Designing a minibinder against a response regulator receiver protein

The target is a response regulator receiver protein from Planctomycetota, possibly one domain of a longer chain.

Target sequence: MASDSDSAMNDSDVISQASGSDDSSPSTGMVVFLSGDLIFASRVRAAATGAGLEFKLAGNLPEQSEHPVRFIVVDLSTRSKVVDGLMADVNQRFPDAQVIAYAPHVQVQRIRDARQHGIPTVLTRGQFNEGLTAMFEQ

Starting binder, 75 residues: SIEEIVERMYKFFLKKFKDTADEKEFKWIKKYFKRLKRKLKKSPKARRKELKRLREDLKYAEPDQREVFLKVLNN

Predicted starting complex, target first:
């Protein structure tokens, strides 16, 4: 009843900090996460931060980036159609990026399709979860 | 209530991303929770299906996120 303020849902609460000033410079690498899953987005962001990398959540591969893109992670269960043409776009836009995709192990066709489209690392969701904490260490 | 559940989850995500997210990420997070609220209000069947899916996804959440969200979902 009482004082659940609306301020948490206001657009004015949007944080406009364009960069983390403590270790964010133009040369800081970046993890781009192509997913519609907020649960894993928090985990991937934490892993990127732990490795000293910036983090970007997106639905499609960005055209350009303020930071060198070191990793591109694709959640095949929510972004399976992204894989069509992805490796060509990565090779053109972010040629140094490592591409990692994952899907639940029961989604065999999505895993196979991603490999057939040339994605070099395709994991089950369990494998991704198990390796995530250290995944972006350089 | 559904509004209370969604609002508590949304506030948690706002705090989590407060210092590192850009405006596009905040817009996407806001849209995500608006869509979730719509799904949960659609029907009792749709609500049960969506809550089941959220509980399965929380197996992969950070411990603090999982603890907060499970408390909200179980109330």
């Amino acid at each position: 009843m009482a004082s659940d303020s609306d301020s948490a849902m206001n657009d004015s609460d949007v944080i406009s900090q364009a960069s983390g000033s403590d270790d964010s410079s133009p040369s800081t690498g970046m993890v781009v996460f192509l997913s519609g899953d907020l649960i894993f987005a928090s985990r991937v962001r934490a892993a990127a931060t732990g490795a000293g990398l910036e983090f970007k959540l997106a639905g499609n591969l960005p055209e350009q980036s303020e930071h060198p893109v070191r990793f591109i992670v694709v959640d095949l269960s929510t972004r399976s159609k992204v894989v069509d043409g992805l490796m060509a776009d990565v090779n053109q836009r972010f040629p140094d990026a490592q591409v990692i995709a994952y899907a639940p192990h029961v989604q065999v066709q999505r895993i196979r399709d991603a490999r057939q489209h040339g994605i070099p690392t395709v994991l089950t969701r369990g494998q991704f979860n198990e390796g995530l904490t250290a995944m972006f260490e350089q | 209530s559904i509004e209370e559940i969604v609002e508590r989850m949304y506030k948690f995500f706002l705090k989590k991303f407060k210092d590192t997210a850009d405006e596009k990420e905040f817009k996407w997070i806001k849209k995500y929770f608006k869509r979730l609220k719509r799904k949960l209000k659609k029907s009792p069947k749709a609500r049960r299906k969506e809550l089941k899916r959220l509980r399965e996804d929380l197996k992969y959440a950070e411990p603090d996120q999982r603890e907060v969200f499970l408390k909200v979902l179980n109330n």

The target's site includes a helix bearing hydrophobic L38, I39 and F40 and polar S42, R43 and R45. Around it lie target residues S35 to D37, a strand from F55 to A58, and another helix carrying R125 and N129. All structures and binding outcomes here are computed rather than measured.

Trial 1. Binder A21, in the loop after helix 1, only grazes target I15. Would A21I count as an affinity-maturing swap? Result: No, predicted affinity stays flat. Isoleucine finds no lasting partner, which may explain why its extra hydrophobic surface adds nothing. Elsewhere, the binder trades contacts with target R43 for a salt bridge to R45. The starting design stays.

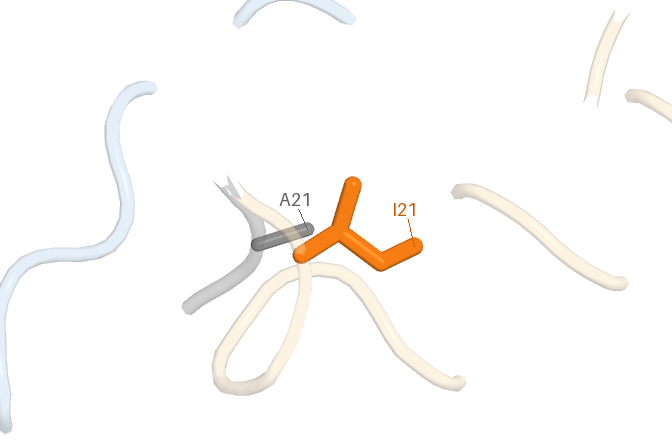
A21I, with the old binder laid onto the new pose and no target residue near enough to draw; close-ups show old side chains gray, new ones orange and target residues blue. These views use one predicted model apiece and draw its polar contacts as dashes; only those that persist from model to model count as bonds in the text.

Trial 2. Binder F13, in helix 1, rests against target L38. Would you expect F13V to help the binder engage? Result: No, it is predicted to hinder engagement. The variant cannot be placed reliably on the target. Valine is probably too short to fill the space the ring occupies.

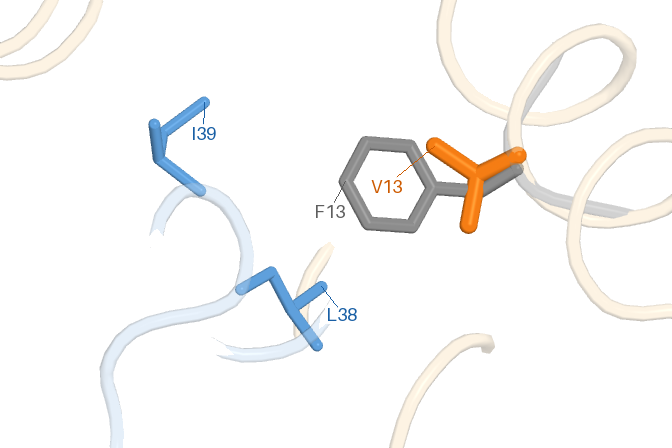
F13V, with the variant laid onto the earlier design's pose, beside target L38 and I39.

Trial 3. Binder E3, early in helix 1, has no lasting contact with the target. Would E3D make it bind any differently? Result: Yes, more strongly in the prediction. Aspartate has no partner either, but the pose shifts: binder Y32 gains a hydrogen bond to target D37, and binder D57 meets target I39. The contacts do not explain how the swap causes this. E3D is carried forward.

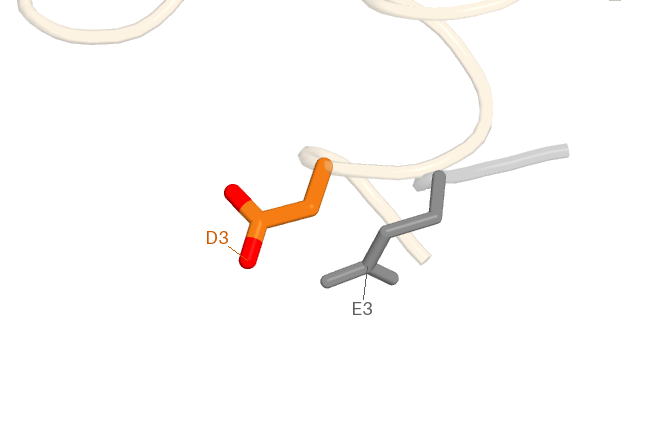
E3D, with no target residue near enough to draw.

Trial 4. Binder Y60, in helix 3, lies against target F40, R125 and N129, and its backbone hydrogen-bonds to target R43. Does Y60F improve, impair or maintain binding? Result: It likely impairs modelled binding. Phenylalanine keeps only R43 and N129, and hydrogen bonds to target D37 and S42 disappear elsewhere. The hydroxyl may help seat the ring in this particular design.

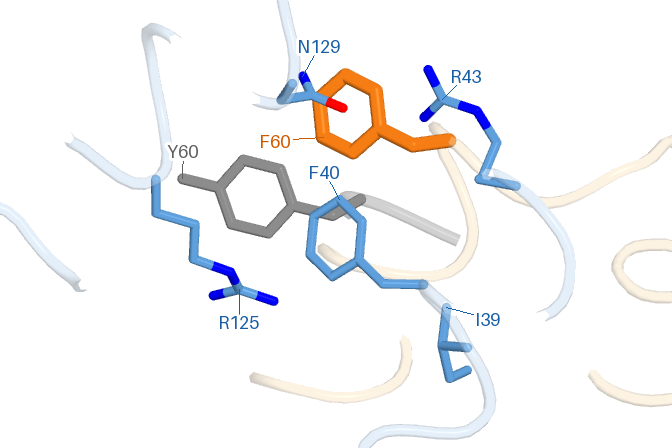
Y60F beside target I39, F40, R43, R125 and N129.

Trial 5. Binder F13 still rests against target L38. Plainly, does F13W help or harm? Result: It harms predicted binding. Tryptophan also reaches L38, but nearby binder F17 loses target F55, suggesting that the larger ring disturbs its neighbour. With valine also worse, phenylalanine seems well sized for this space.

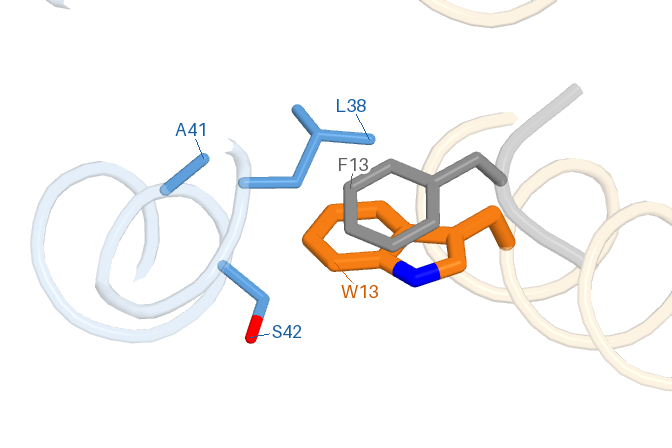
F13W beside target L38, A41 and S42.

Trial 6. Binder Q65, in helix 4, hydrogen-bonds to target S42. Would Q65L mature affinity? Result: No, it erodes predicted affinity. Leucine settles against target I39, but its side chain cannot hydrogen-bond, and bonds to target D37 and the L57 backbone also go. Added hydrophobic contact apparently fails to repay the polar losses.

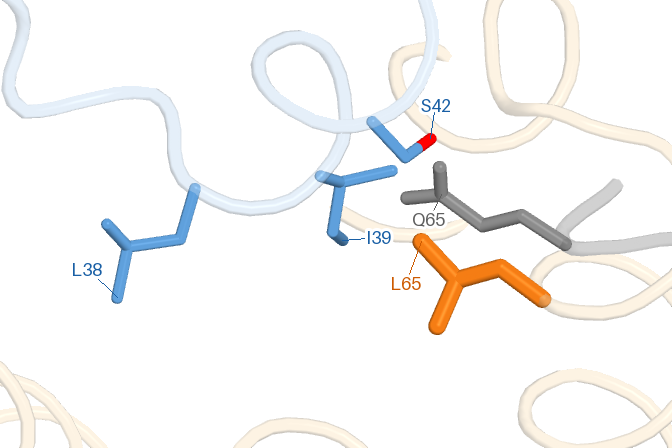
Q65L beside target L38, I39 and S42.

Trial 7. Binder Y60 spans target F40, R125 and N129 and bonds to R43. Would you expect Y60L to help engagement? Result: No, it should hinder it, by the prediction. Leucine keeps F40 and N129 but loses the other two, perhaps because it lacks a broad, flat ring. As in trial 4, binder Y32 also loses its bond to target D37.

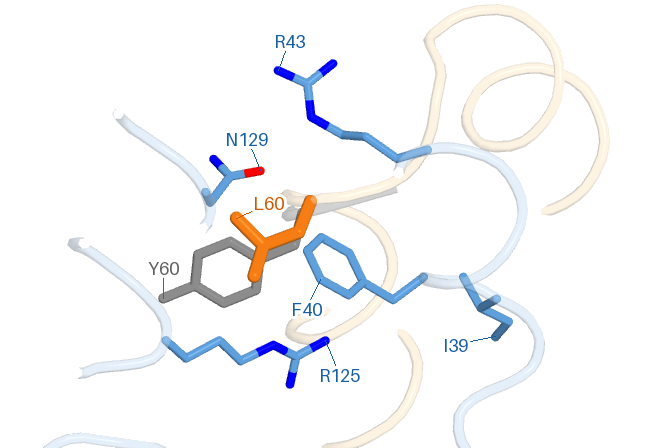
Y60L beside target I39, F40, R43, R125 and N129.

Trial 8. Binder A61, in the loop after helix 3, brushes target I39 and R43. Would A61F bind any differently from the best design so far? Result: Yes, it is predicted to bind far more weakly. No dependable pose emerges. Alanine's light contact probably marks a tight gap with no room for a ring.

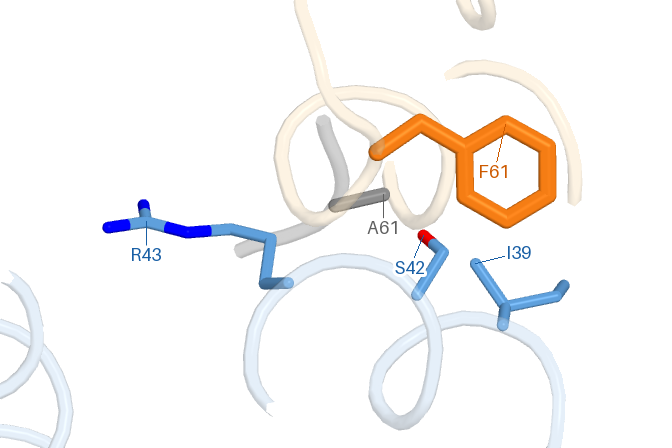
A61F beside target I39, S42 and R43.

Trial 9. Binder W28, in helix 2, leans on target S35, G36 and L57. Does W28Y improve, impair or maintain binding? Result: It likely improves computed binding. Tyrosine keeps those partners, adds target A58 and G59, and hydrogen-bonds to the backbone of S35 and G36. A slimmer ring tipped with a hydroxyl seems to suit this accessible backbone. W28Y is carried forward.

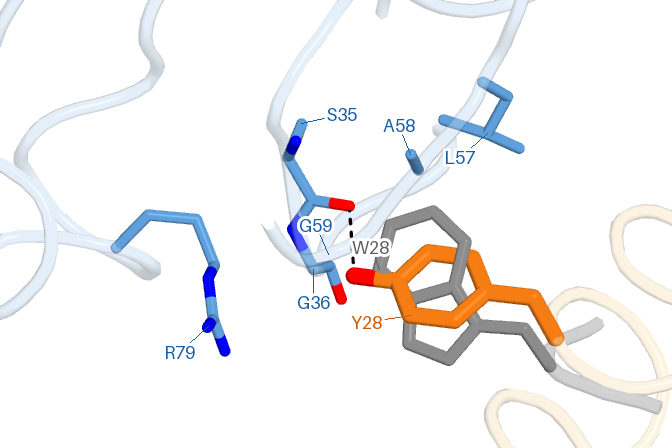
W28Y beside target S35, G36, L57, A58, G59 and R79.

Trial 10. Binder E25, in helix 2, lies along target K56 and L57, forming a salt bridge with the first and a hydrogen bond to the backbone of the second. Does E25D help or harm? Result: It greatly harms predicted binding. Aspartate retains only the salt bridge. It has the same charge but is one carbon shorter, so reach is probably what matters.

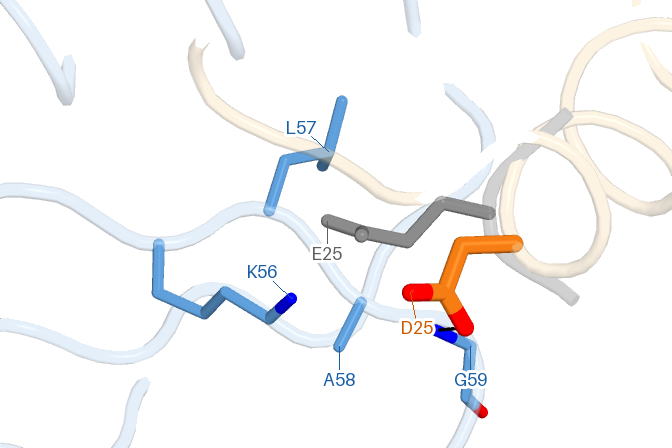
E25D, with the old binder laid onto the new pose, beside target K56, L57, A58 and G59.

Trial 11. Binder Y32, in helix 2, now sits against target G36, D37 and L38. Would Y32M be an affinity-maturing swap? Result: Yes, predicted affinity rises greatly. Methionine touches target G36, L38 and L57, while binder F13 gains target A41 and L57, and the backbone of binder K16 bonds to target R45. The flexible, nonpolar chain may fit between the two leucines and let helix 1 settle closer. Y32M is carried forward.

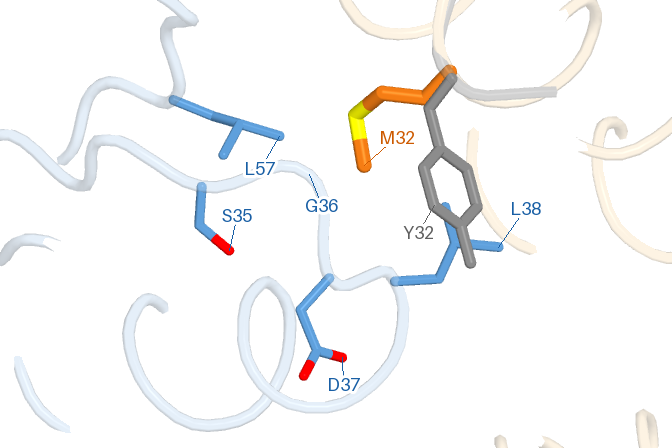
Y32M, with the old binder laid onto the new pose, beside target S35, G36, D37, L38 and L57.

Trial 12. In this updated design, binder Y60 still contacts target F40, R43, R125 and N129. Would Y60F leave it binding any differently? Result: No, essentially no differently in the prediction. Unlike in trial 4, phenylalanine keeps all these partners, so the hydroxyl's value seems to depend on the rest of the interface. Tyrosine stays.

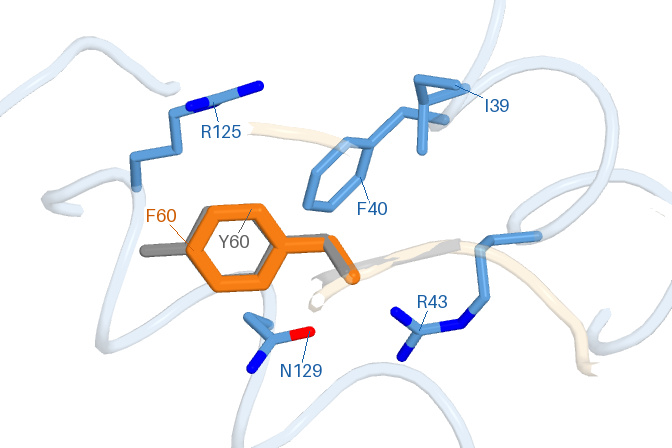
Y60F among target I39, F40, R43, R125 and N129.

Trial 13. Binder L54, in helix 3, just reaches target I39. Does L54W improve, impair or maintain binding? Result: It likely impairs modelled binding severely. Tryptophan makes fuller contact with I39, but binder A61 loses that residue, and binder F13 and M32 lose target L57. The added bulk may wedge the surfaces apart.

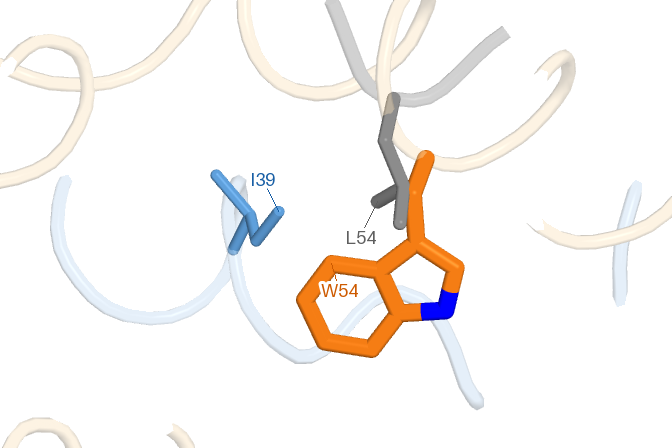
L54W beside target I39.

Trial 14. Binder E62, in the loop before helix 4, hydrogen-bonds to target S42 and lies against R43. Put plainly, does E62H help or harm? Result: It harms predicted binding badly. Histidine only skims target S42, R43 and A46, and binder F17 and M32 each lose a partner. Glutamate's flexible, negative side chain probably suits this arginine-bearing helix better than a mostly neutral ring does.

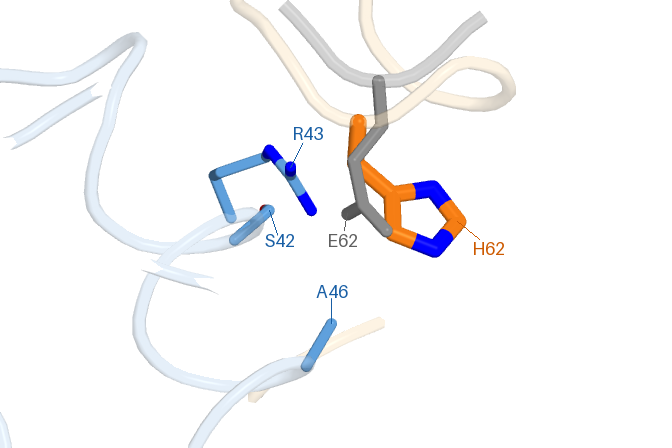
E62H beside target S42, R43 and A46.

Trial 15. Binder Y60 remains against target F40, R125 and N129, with its backbone bonded to R43. Would you expect Y60W to help engagement? Result: No, computed engagement seems unaffected. The pose shifts, and tryptophan keeps every partner but R125. Binder D57 also moves away from the like-charged target D37, which might offset that loss. Tyrosine stays.

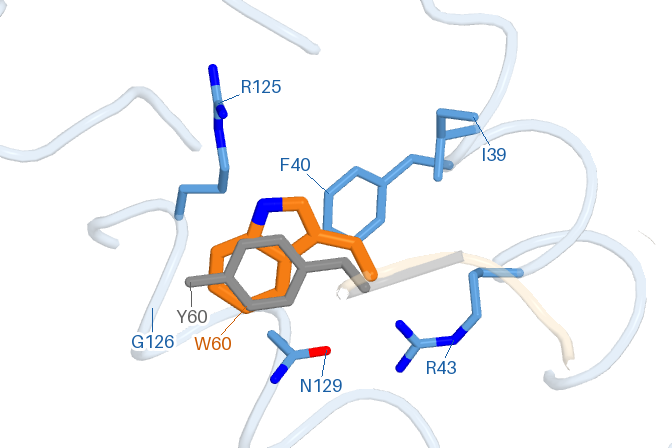
Y60W beside target I39, F40, R43, R125, G126 and N129.

Trial 16. Binder Q65 now hydrogen-bonds to the backbone of target L38 and touches I39. Would Q65S mature affinity? Result: No, it sharply erodes predicted affinity. Serine bonds to target S42 instead, while binder M32 loses target L57 and binder A61 loses target I39. Together with trial 6, this suggests that the position needs both length and polarity.

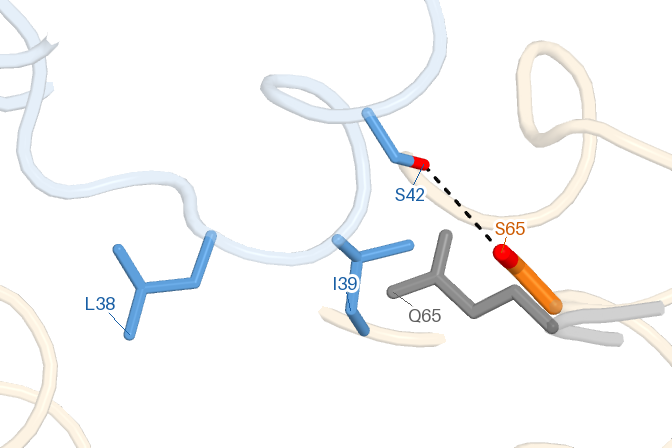
Q65S beside target L38, I39 and S42.

The best design overall comes from trial 11 and carries E3D/W28Y/Y32M. It is predicted to bind far better than the starting binder, and its interface is modelled with confidence.

Final sequence: SIDEIVERMYKFFLKKFKDTADEKEFKYIKKMFKRLKRKLKKSPKARRKELKRLREDLKYAEPDQREVFLKVLNN

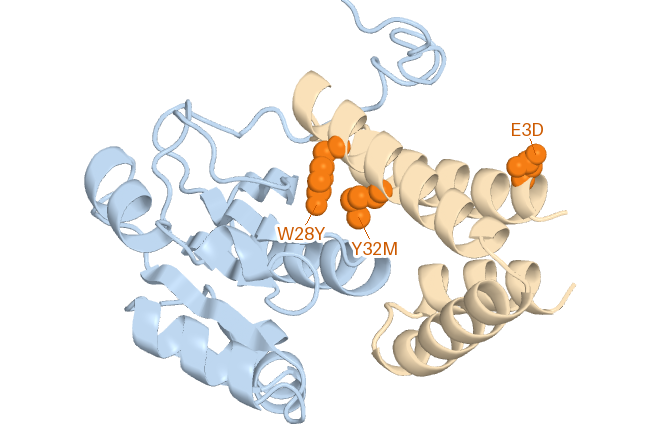
The whole final complex, with the target pale blue, the binder pale orange and side chains that differ from the start as orange spheres.

The predictions favor a closely fitted hydrophobic cover over target L38 and L57, with phenylalanine at binder position 13 and methionine at 32, supported by binder F17 and F33. Target I39 is covered by binder L58 and the small A61. Binder position 60, against target F40, appears to suit an aromatic ring, with all three tried faring alike in the final background.

Around this core, the predictions favor polar groups with enough reach. Binder E25, Y28 and Q65 bond to the target backbone at L57, S35 and L38 respectively, and binder E62 bonds to target S42. Aspartate at binder position 3 is also favored, for no evident reason.

On the binder, they argue against adding bulk at 13, 54 or 61, shortening 13, 25 or 65, and replacing E62 with histidine or Q65 with leucine. A new contact is worth judging by what it displaces elsewhere in the interface.